The target is a bacterial phosphohydrolase.

Target sequence: MSEVPLTSTVTCPNCGKKTEETMPEDSCQYFWECPHCGEVLKAKQEDCCVFCSYGDTACPPVQQDQHCC

Starting antibody Fv, with its heavy chain (HC) and light chain (LC) each numbered sequentially: VH: EVQLVESGPALVKPTQTLTLTCSFSGFSLSAKYYIDSWIRQPPGKALEWLALIIGFERSPYITYSSSLKTRLTISKDTSKSQVVLTMTNMDPVDTATYYCARISNSRGSVNFYLGLWGRGTLVTVSS VL: QPVLTQPPSASGTPGQRVTISCSGSSSNLGSIHVSWYQQVPGTAPKLLIYGSSKRPSGVPDRFSGSKSATSASLAISGLQSEDEADYYCAAMFFGDDVIQVFGGGTKLTVL

All structures, and all judgments of whether a change helps or harms binding, are computed rather than measured.

## Round 1: HC I54V

Variant HC I54V, in CDR-H2, has higher predicted affinity for the target than the starting design. The starting design cannot be placed reliably on the target, whereas the variant settles with HC Val54 against target Phe31.

Valine keeps isoleucine's branched, hydrophobic character with one carbon fewer, so it may fit more easily beside the aromatic ring. With no dependable earlier structure to compare, that remains an inference. The variant becomes the working design.

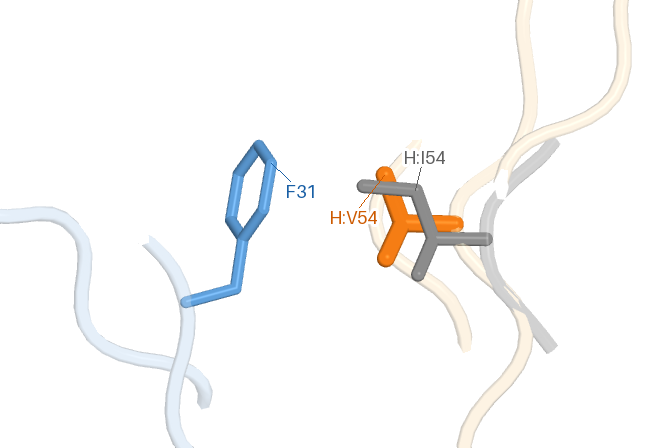
HC I54V beside target Phe31, with the old side chain in gray, the new one in orange and the target residue in blue. Here and below, any dashes link polar atoms that lie close in one sampled model; the text goes by what most predictions agree on, which may be fewer bonds.

## Round 2: LC F94A

With LC F94A, in CDR-L3, predicted binding goes down relative to the working design. LC Phe94 rests against target Tyr30, which alanine's methyl group hardly reaches. In addition, HC Arg107 loses its packing and salt bridge with target Asp26, and HC Gly108 loses its backbone hydrogen bond to that residue.

The phenyl ring probably both covers the tyrosine and helps hold the target where CDR-H3 can engage it. LC Phe94 stays.

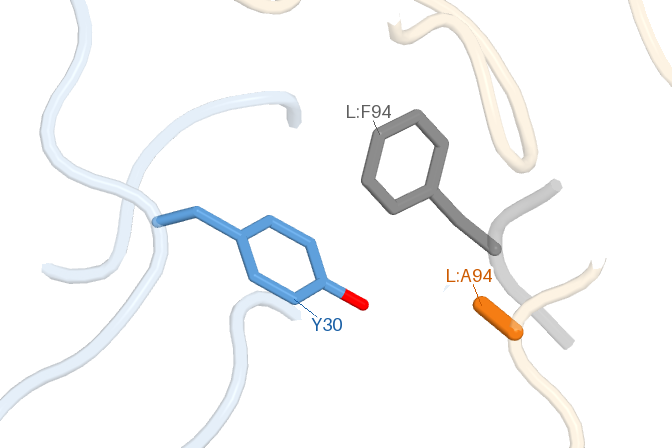
LC F94A, shown with target Tyr30.

## Round 3: HC R58G

Following HC R58G, in CDR-H2, computed affinity decreases from that of the working design. HC Arg58 lies against target Glu33 and Gly38, hydrogen-bonds through its backbone to Glu33, and reaches the backbone of target Pro35 and His36 with its side chain. Glycine keeps no lasting contact.

The binder also shifts, breaking the salt bridge from HC Lys32 to target Glu21 and separating HC Tyr33 and Phe56 from target Phe31 and Trp32, respectively. Arginine's long reach and hydrogen-bond donors suit exposed backbone carbonyls and may anchor this loop. The change is dropped.

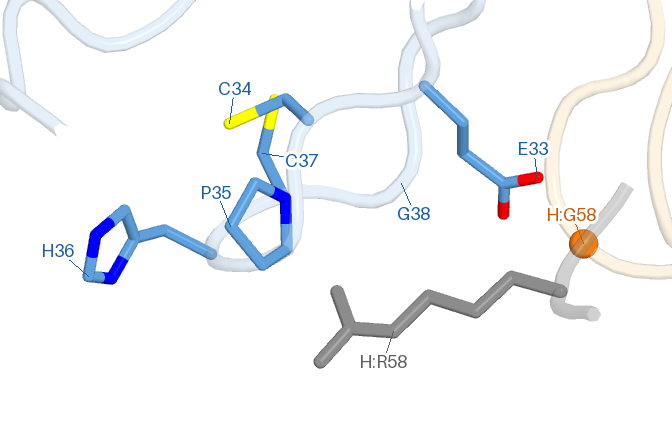
HC R58G alongside the target stretch from Glu33 to Gly38.

## Round 4: HC R58A

For the HC R58A variant, the expected strength of binding shrinks compared with the working design. Alanine replaces the arginine's contacts with only a glancing touch on target Cys37. HC Phe56 comes away from target Phe31, Trp32 and Val40.

New contacts do not compensate: HC Val54 meets target Val40, HC Ser59 pairs with that residue's backbone, and HC Val110 meets target Tyr30. Since alanine also fares poorly, glycine's flexibility is unlikely to be the whole explanation for the previous round. The working design keeps HC Arg58.

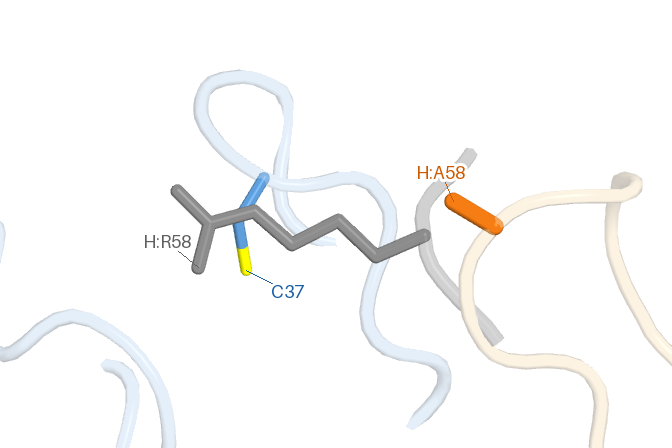
HC R58A near target Cys37, with the old binder laid onto the new pose.

## Round 5: HC Y61V

Modeling suggests that with HC Y61V, in CDR-H2, the binder loses much of the working design's affinity. HC Tyr61 lies against target Phe31 and Lys42, but with valine there, no reliable binding arrangement emerges.

A tyrosine ring offers a broad face to both an aromatic neighbor and lysine's hydrocarbon stem. Valine is hydrophobic but probably too short to span them. The change is not kept.

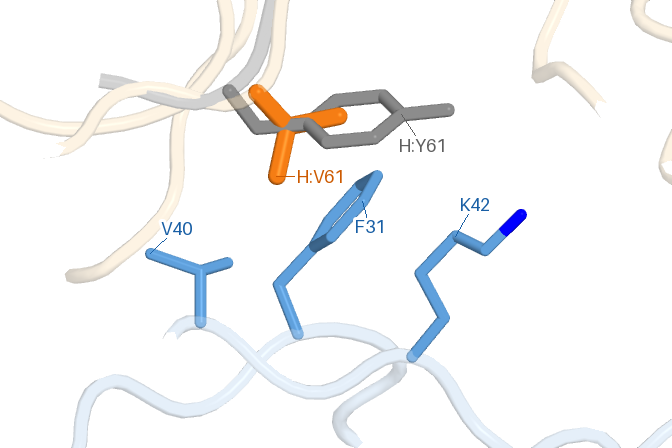
HC Y61V with target Phe31, Val40 and Lys42, the variant superimposed on the earlier design's pose.

## Round 6: HC S59T

Variant HC S59T, also in CDR-H2, has lower predicted affinity than the working design. HC Ser59 hydrogen-bonds through its backbone to target Glu33 and through its hydroxyl to the backbone of target Gly38. Threonine merely grazes Glu33, and the binder moves.

HC Arg58 gains packing against target Pro35 but loses its hold on target His36 and Gly38, and the salt bridge between HC Lys32 and target Glu21 breaks. Threonine still has a hydroxyl, so its added methyl may crowd the site or turn that group away. Serine stays.

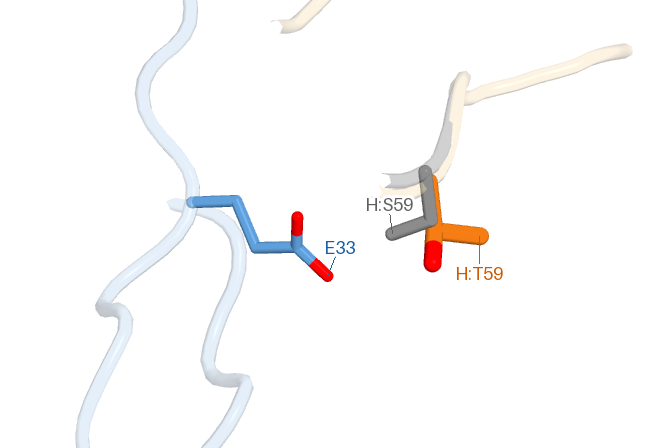
HC S59T beside target Glu33, with the old binder superimposed on the new pose.

## Round 7: HC V110G

With HC V110G, in CDR-H3, modeled binding falls below that of the working design. HC Val110 nestles against target Cys28 and Cys48 and forms a backbone-to-backbone hydrogen bond with target Cys68. Glycine sustains none of this.

Target Asp26 also loses its salt bridge to HC Arg107 and its backbone bond to HC Gly108, while HC Arg58 leaves target Gly38. Glycine could in principle make the same backbone bond as valine, so the branched side chain probably helps position the loop. Valine is retained.

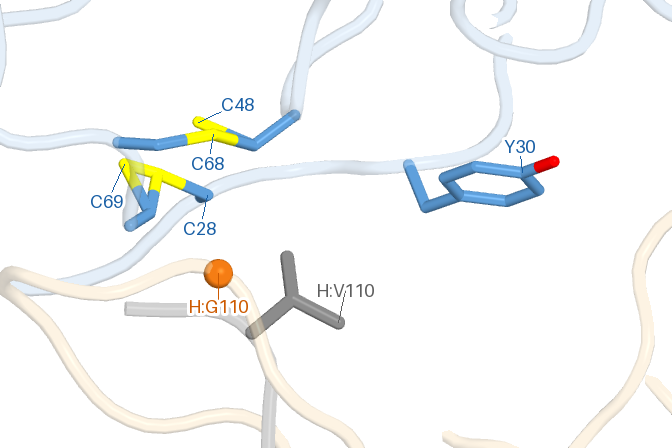
HC V110G among target Cys28, Tyr30, Cys48, Cys68 and Cys69.

## Round 8: HC R58S

Predicted affinity following HC R58S, with the working design as reference, decreases. Serine only brushes target Cys37 and does not reproduce arginine's contacts with target Glu33, Pro35, His36 and Gly38. HC Phe56 parts from target Trp32, and HC Ser109 from target Cys68.

A short polar side chain is thus no substitute either. Glycine, alanine and serine all lack arginine's reach, which is the simplest shared explanation. The working design is unchanged.

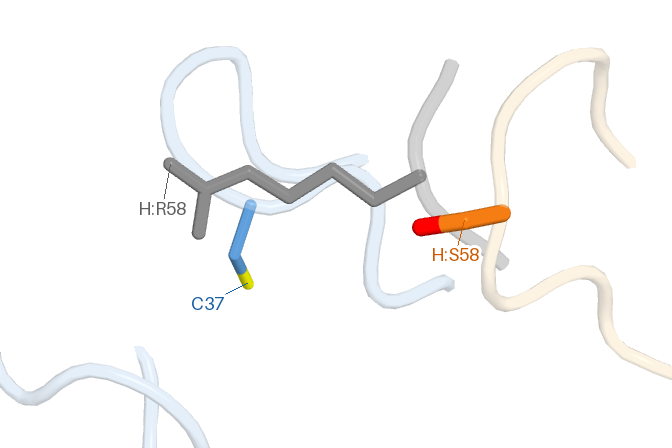
HC R58S near target Cys37, with the old binder placed on the new pose.

## Round 9: HC Y61W

For the HC Y61W variant, computed binding is far weaker than for the working design. Where tyrosine sits against target Phe31 and Lys42, tryptophan leaves the binder without a trustworthy placement.

Aromatic character alone appears insufficient. The larger indole may not fit the space, or tyrosine's hydroxyl may matter in a way its contacts do not reveal. HC Tyr61 stays.

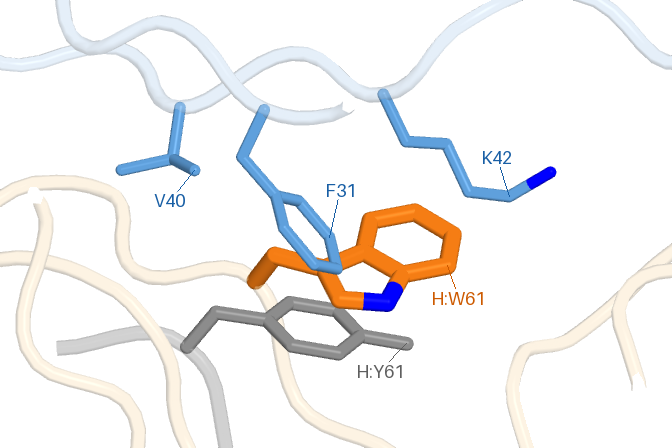
HC Y61W, shown with target Phe31, Val40 and Lys42.

## Round 10: LC V98Y

Modeling suggests that upon LC V98Y, in CDR-L3, the binder loses affinity relative to the working design. LC Val98 contacts target Tyr30 and Phe31. The new tyrosine keeps the packing with Tyr30, adds a hydrogen bond to it and reaches target Lys42, but gives up Phe31.

The binder repositions, bringing HC Val110 onto target Tyr30. Meanwhile HC Tyr61 leaves target Phe31, HC Phe56 leaves target Trp32, and HC Lys32 loses its salt bridge with target Glu21. The bulkier residue seems to gain local contacts at the expense of the wider fit, and it is not carried forward.

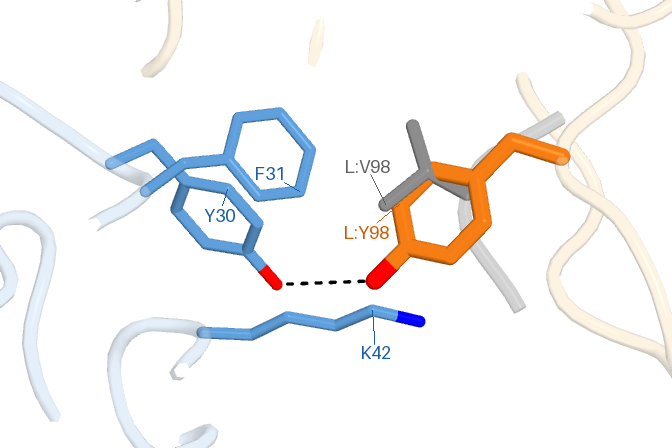
LC V98Y next to target Tyr30, Phe31 and Lys42.

## Round 11: HC Y61R

Variant HC Y61R has far lower predicted affinity than the working design. The tyrosine's packing with target Phe31 and Lys42 again gives way to a complex that cannot be modeled with confidence.

A positive charge near the lysine may be unfavorable, but neutral valine and tryptophan also bring large losses. Together, these variants point to a need for tyrosine's particular size and shape. The change is discarded.

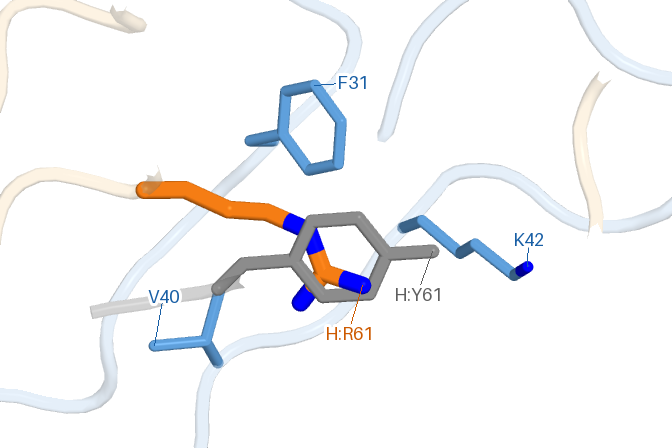
HC Y61R with target Phe31, Val40 and Lys42.

## Round 12: HC E57R

With HC E57R, in CDR-H2, predicted binding goes up over the working design. HC Glu57 makes only marginal contact with target Glu33, whereas HC Arg57 hydrogen-bonds to it through its backbone.

Because that bond uses the binder's main chain, the side chain's contribution is probably indirect. Replacing a negative charge beside the target glutamate with a positive one may let the loop approach more closely. HC E57R joins HC I54V in the working design.

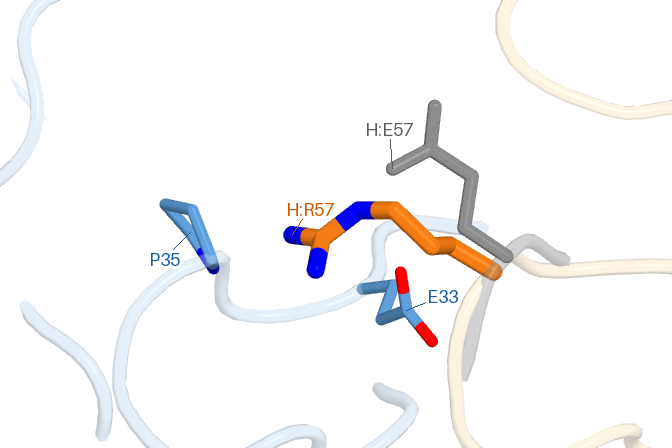
HC E57R beside target Glu33 and Pro35.

## Round 13: HC R107L

Following HC R107L, in CDR-H3, computed affinity decreases against the updated working design. HC Arg107 lies along target Asp26 and forms a salt bridge with it, while leucine only skims target Asp26 and Ser27. HC Tyr33 also loses its packing with target Phe31, as does HC Val110 with target Cys28.

Leucine offers a carboxylate neither a complementary charge nor a side-chain hydrogen bond, which likely explains the loss. Arginine remains.

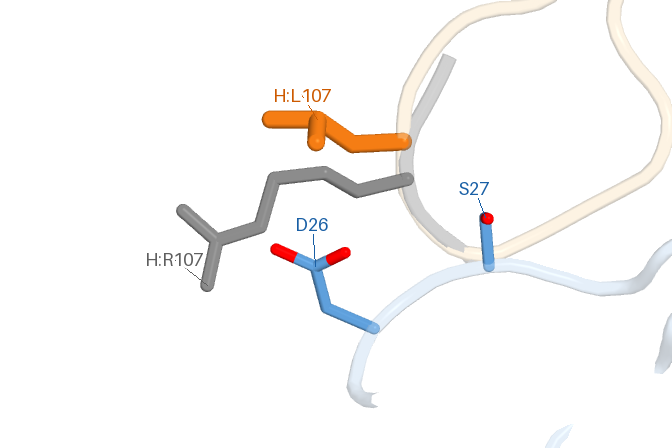
HC R107L near target Asp26 and Ser27.

## Round 14: LC G95W

For the LC G95W variant, in CDR-L3, the predicted strength of binding grows beyond that of the working design. LC Gly95 hydrogen-bonds through its backbone to target Lys42. Tryptophan gives this up and only grazes target Gln45, so its own contacts do not explain the gain.

Next door, however, LC Phe94 gains a backbone hydrogen bond to target Tyr30 and packing against target Cys69, although LC Val98 loses contact with Tyr30. Replacing a flexible glycine may favor a loop shape that presents the phenylalanine better. LC G95W enters the working design.

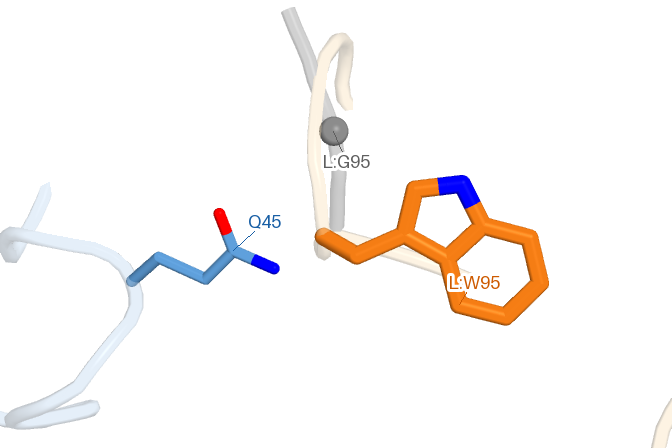
LC G95W, shown with target Gln45.

## Round 15: HC V110L

Modeling suggests that upon HC V110L, the binder loses a great deal of affinity compared with the working design. HC Val110 now sits against target Tyr30 and Cys48 and pairs with the backbone of target Cys68. Leucine preserves all of these contacts.

The losses fall elsewhere in CDR-H3. HC Asn105 and Gly108 lose their hydrogen bonds to the backbone of target Cys28, and HC Ser109 comes off target Cys68. As glycine also disturbs neighboring contacts, valine's compact, beta-branched shape seems to set the loop's geometry. The change is dropped.

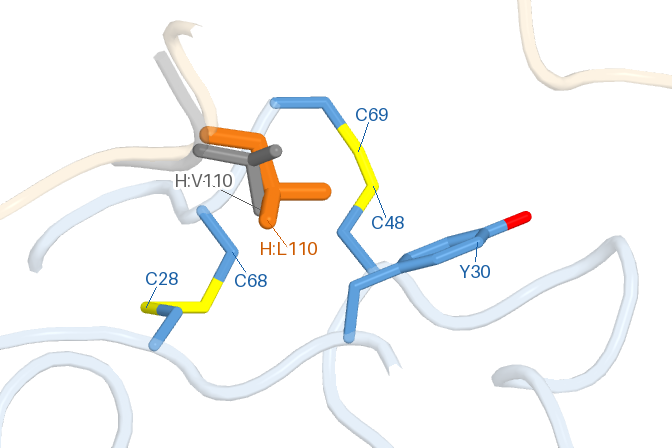
HC V110L among target Cys28, Tyr30, Cys48, Cys68 and Cys69.

## Round 16: HC G108L

Variant HC G108L, in CDR-H3, has far lower expected affinity than the working design. HC Gly108 forms backbone-to-backbone hydrogen bonds with target Asp26 and Cys28. Leucine instead pairs with the backbone of target Tyr30 and leans on target Phe31.

HC Asn105 loses its bond to target Cys28, and target Cys68 loses both its packing with HC Ser109 and its backbone bond with HC Val110. Glycine probably permits a close approach or a turn that leucine cannot adopt. It stays in place.

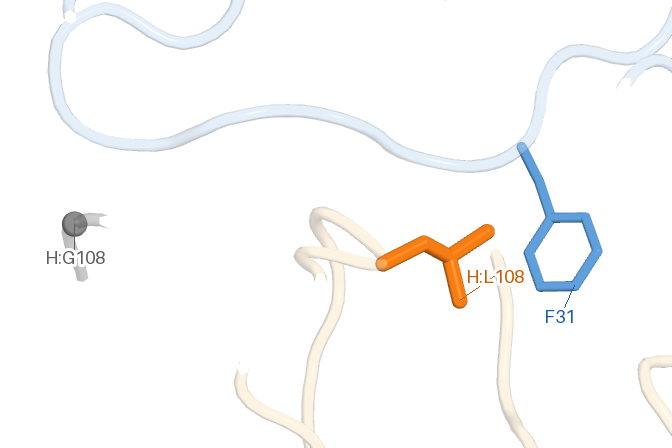
HC G108L beside target Phe31, with the old binder laid onto the new pose.

## The resulting design

The best design carries HC I54V, HC E57R and LC G95W, and its predicted binding is far better than that of the starting design, with a confidently modeled interface.

Final sequence: VH: EVQLVESGPALVKPTQTLTLTCSFSGFSLSAKYYIDSWIRQPPGKALEWLALIVGFRRSPYITYSSSLKTRLTISKDTSKSQVVLTMTNMDPVDTATYYCARISNSRGSVNFYLGLWGRGTLVTVSS VL: QPVLTQPPSASGTPGQRVTISCSGSSSNLGSIHVSWYQQVPGTAPKLLIYGSSKRPSGVPDRFSGSKSATSASLAISGLQSEDEADYYCAAMFFWDDVIQVFGGGTKLTVL

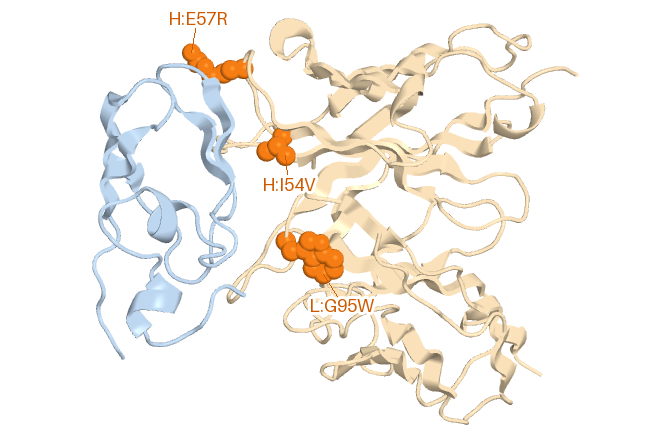
The whole final complex, with the target in pale blue, the binder in pale orange and the side chains that differ from the start as orange spheres.

## What this target wants from a binder

The predictions favor closely fitted hydrophobic and aromatic side chains around target Tyr30 and Phe31. HC Tyr33, Ile35, Val54, Tyr61 and Phe112 gather around Phe31 with LC Val98, while LC Phe94 and HC Val110 and Phe112 cover Tyr30. Size matters in both directions. Valine is preferred to the larger residues tried at HC 54 and LC 98, phenylalanine to alanine at LC 94, and tyrosine strongly to every replacement tried at HC 61. Tryptophan is favored over glycine at LC 95, possibly for its effect on the loop.

Acidic target residues favor basic partners: HC Lys32 for Glu21, HC Arg107 for Asp26 and HC Arg57 near Glu33. HC Arg58 and Ser59 also outperform their replacements, but those comparisons precede HC E57R. Neither is among the final model's steady contacts, where HC Arg57 lies against target Glu33, Pro35 and Gly38, so their importance there is less certain.

In CDR-H3, the predictions favor glycine at HC 108 and valine at HC 110, which support backbone pairing with target Asp26, Cys28 and Cys68. They argue against adding bulk at either position, stripping the side chain from HC 110, or trading the charge at HC 107 for a hydrophobic group. A change that keeps or adds contacts of its own can still lower predicted binding when its neighbors lose theirs.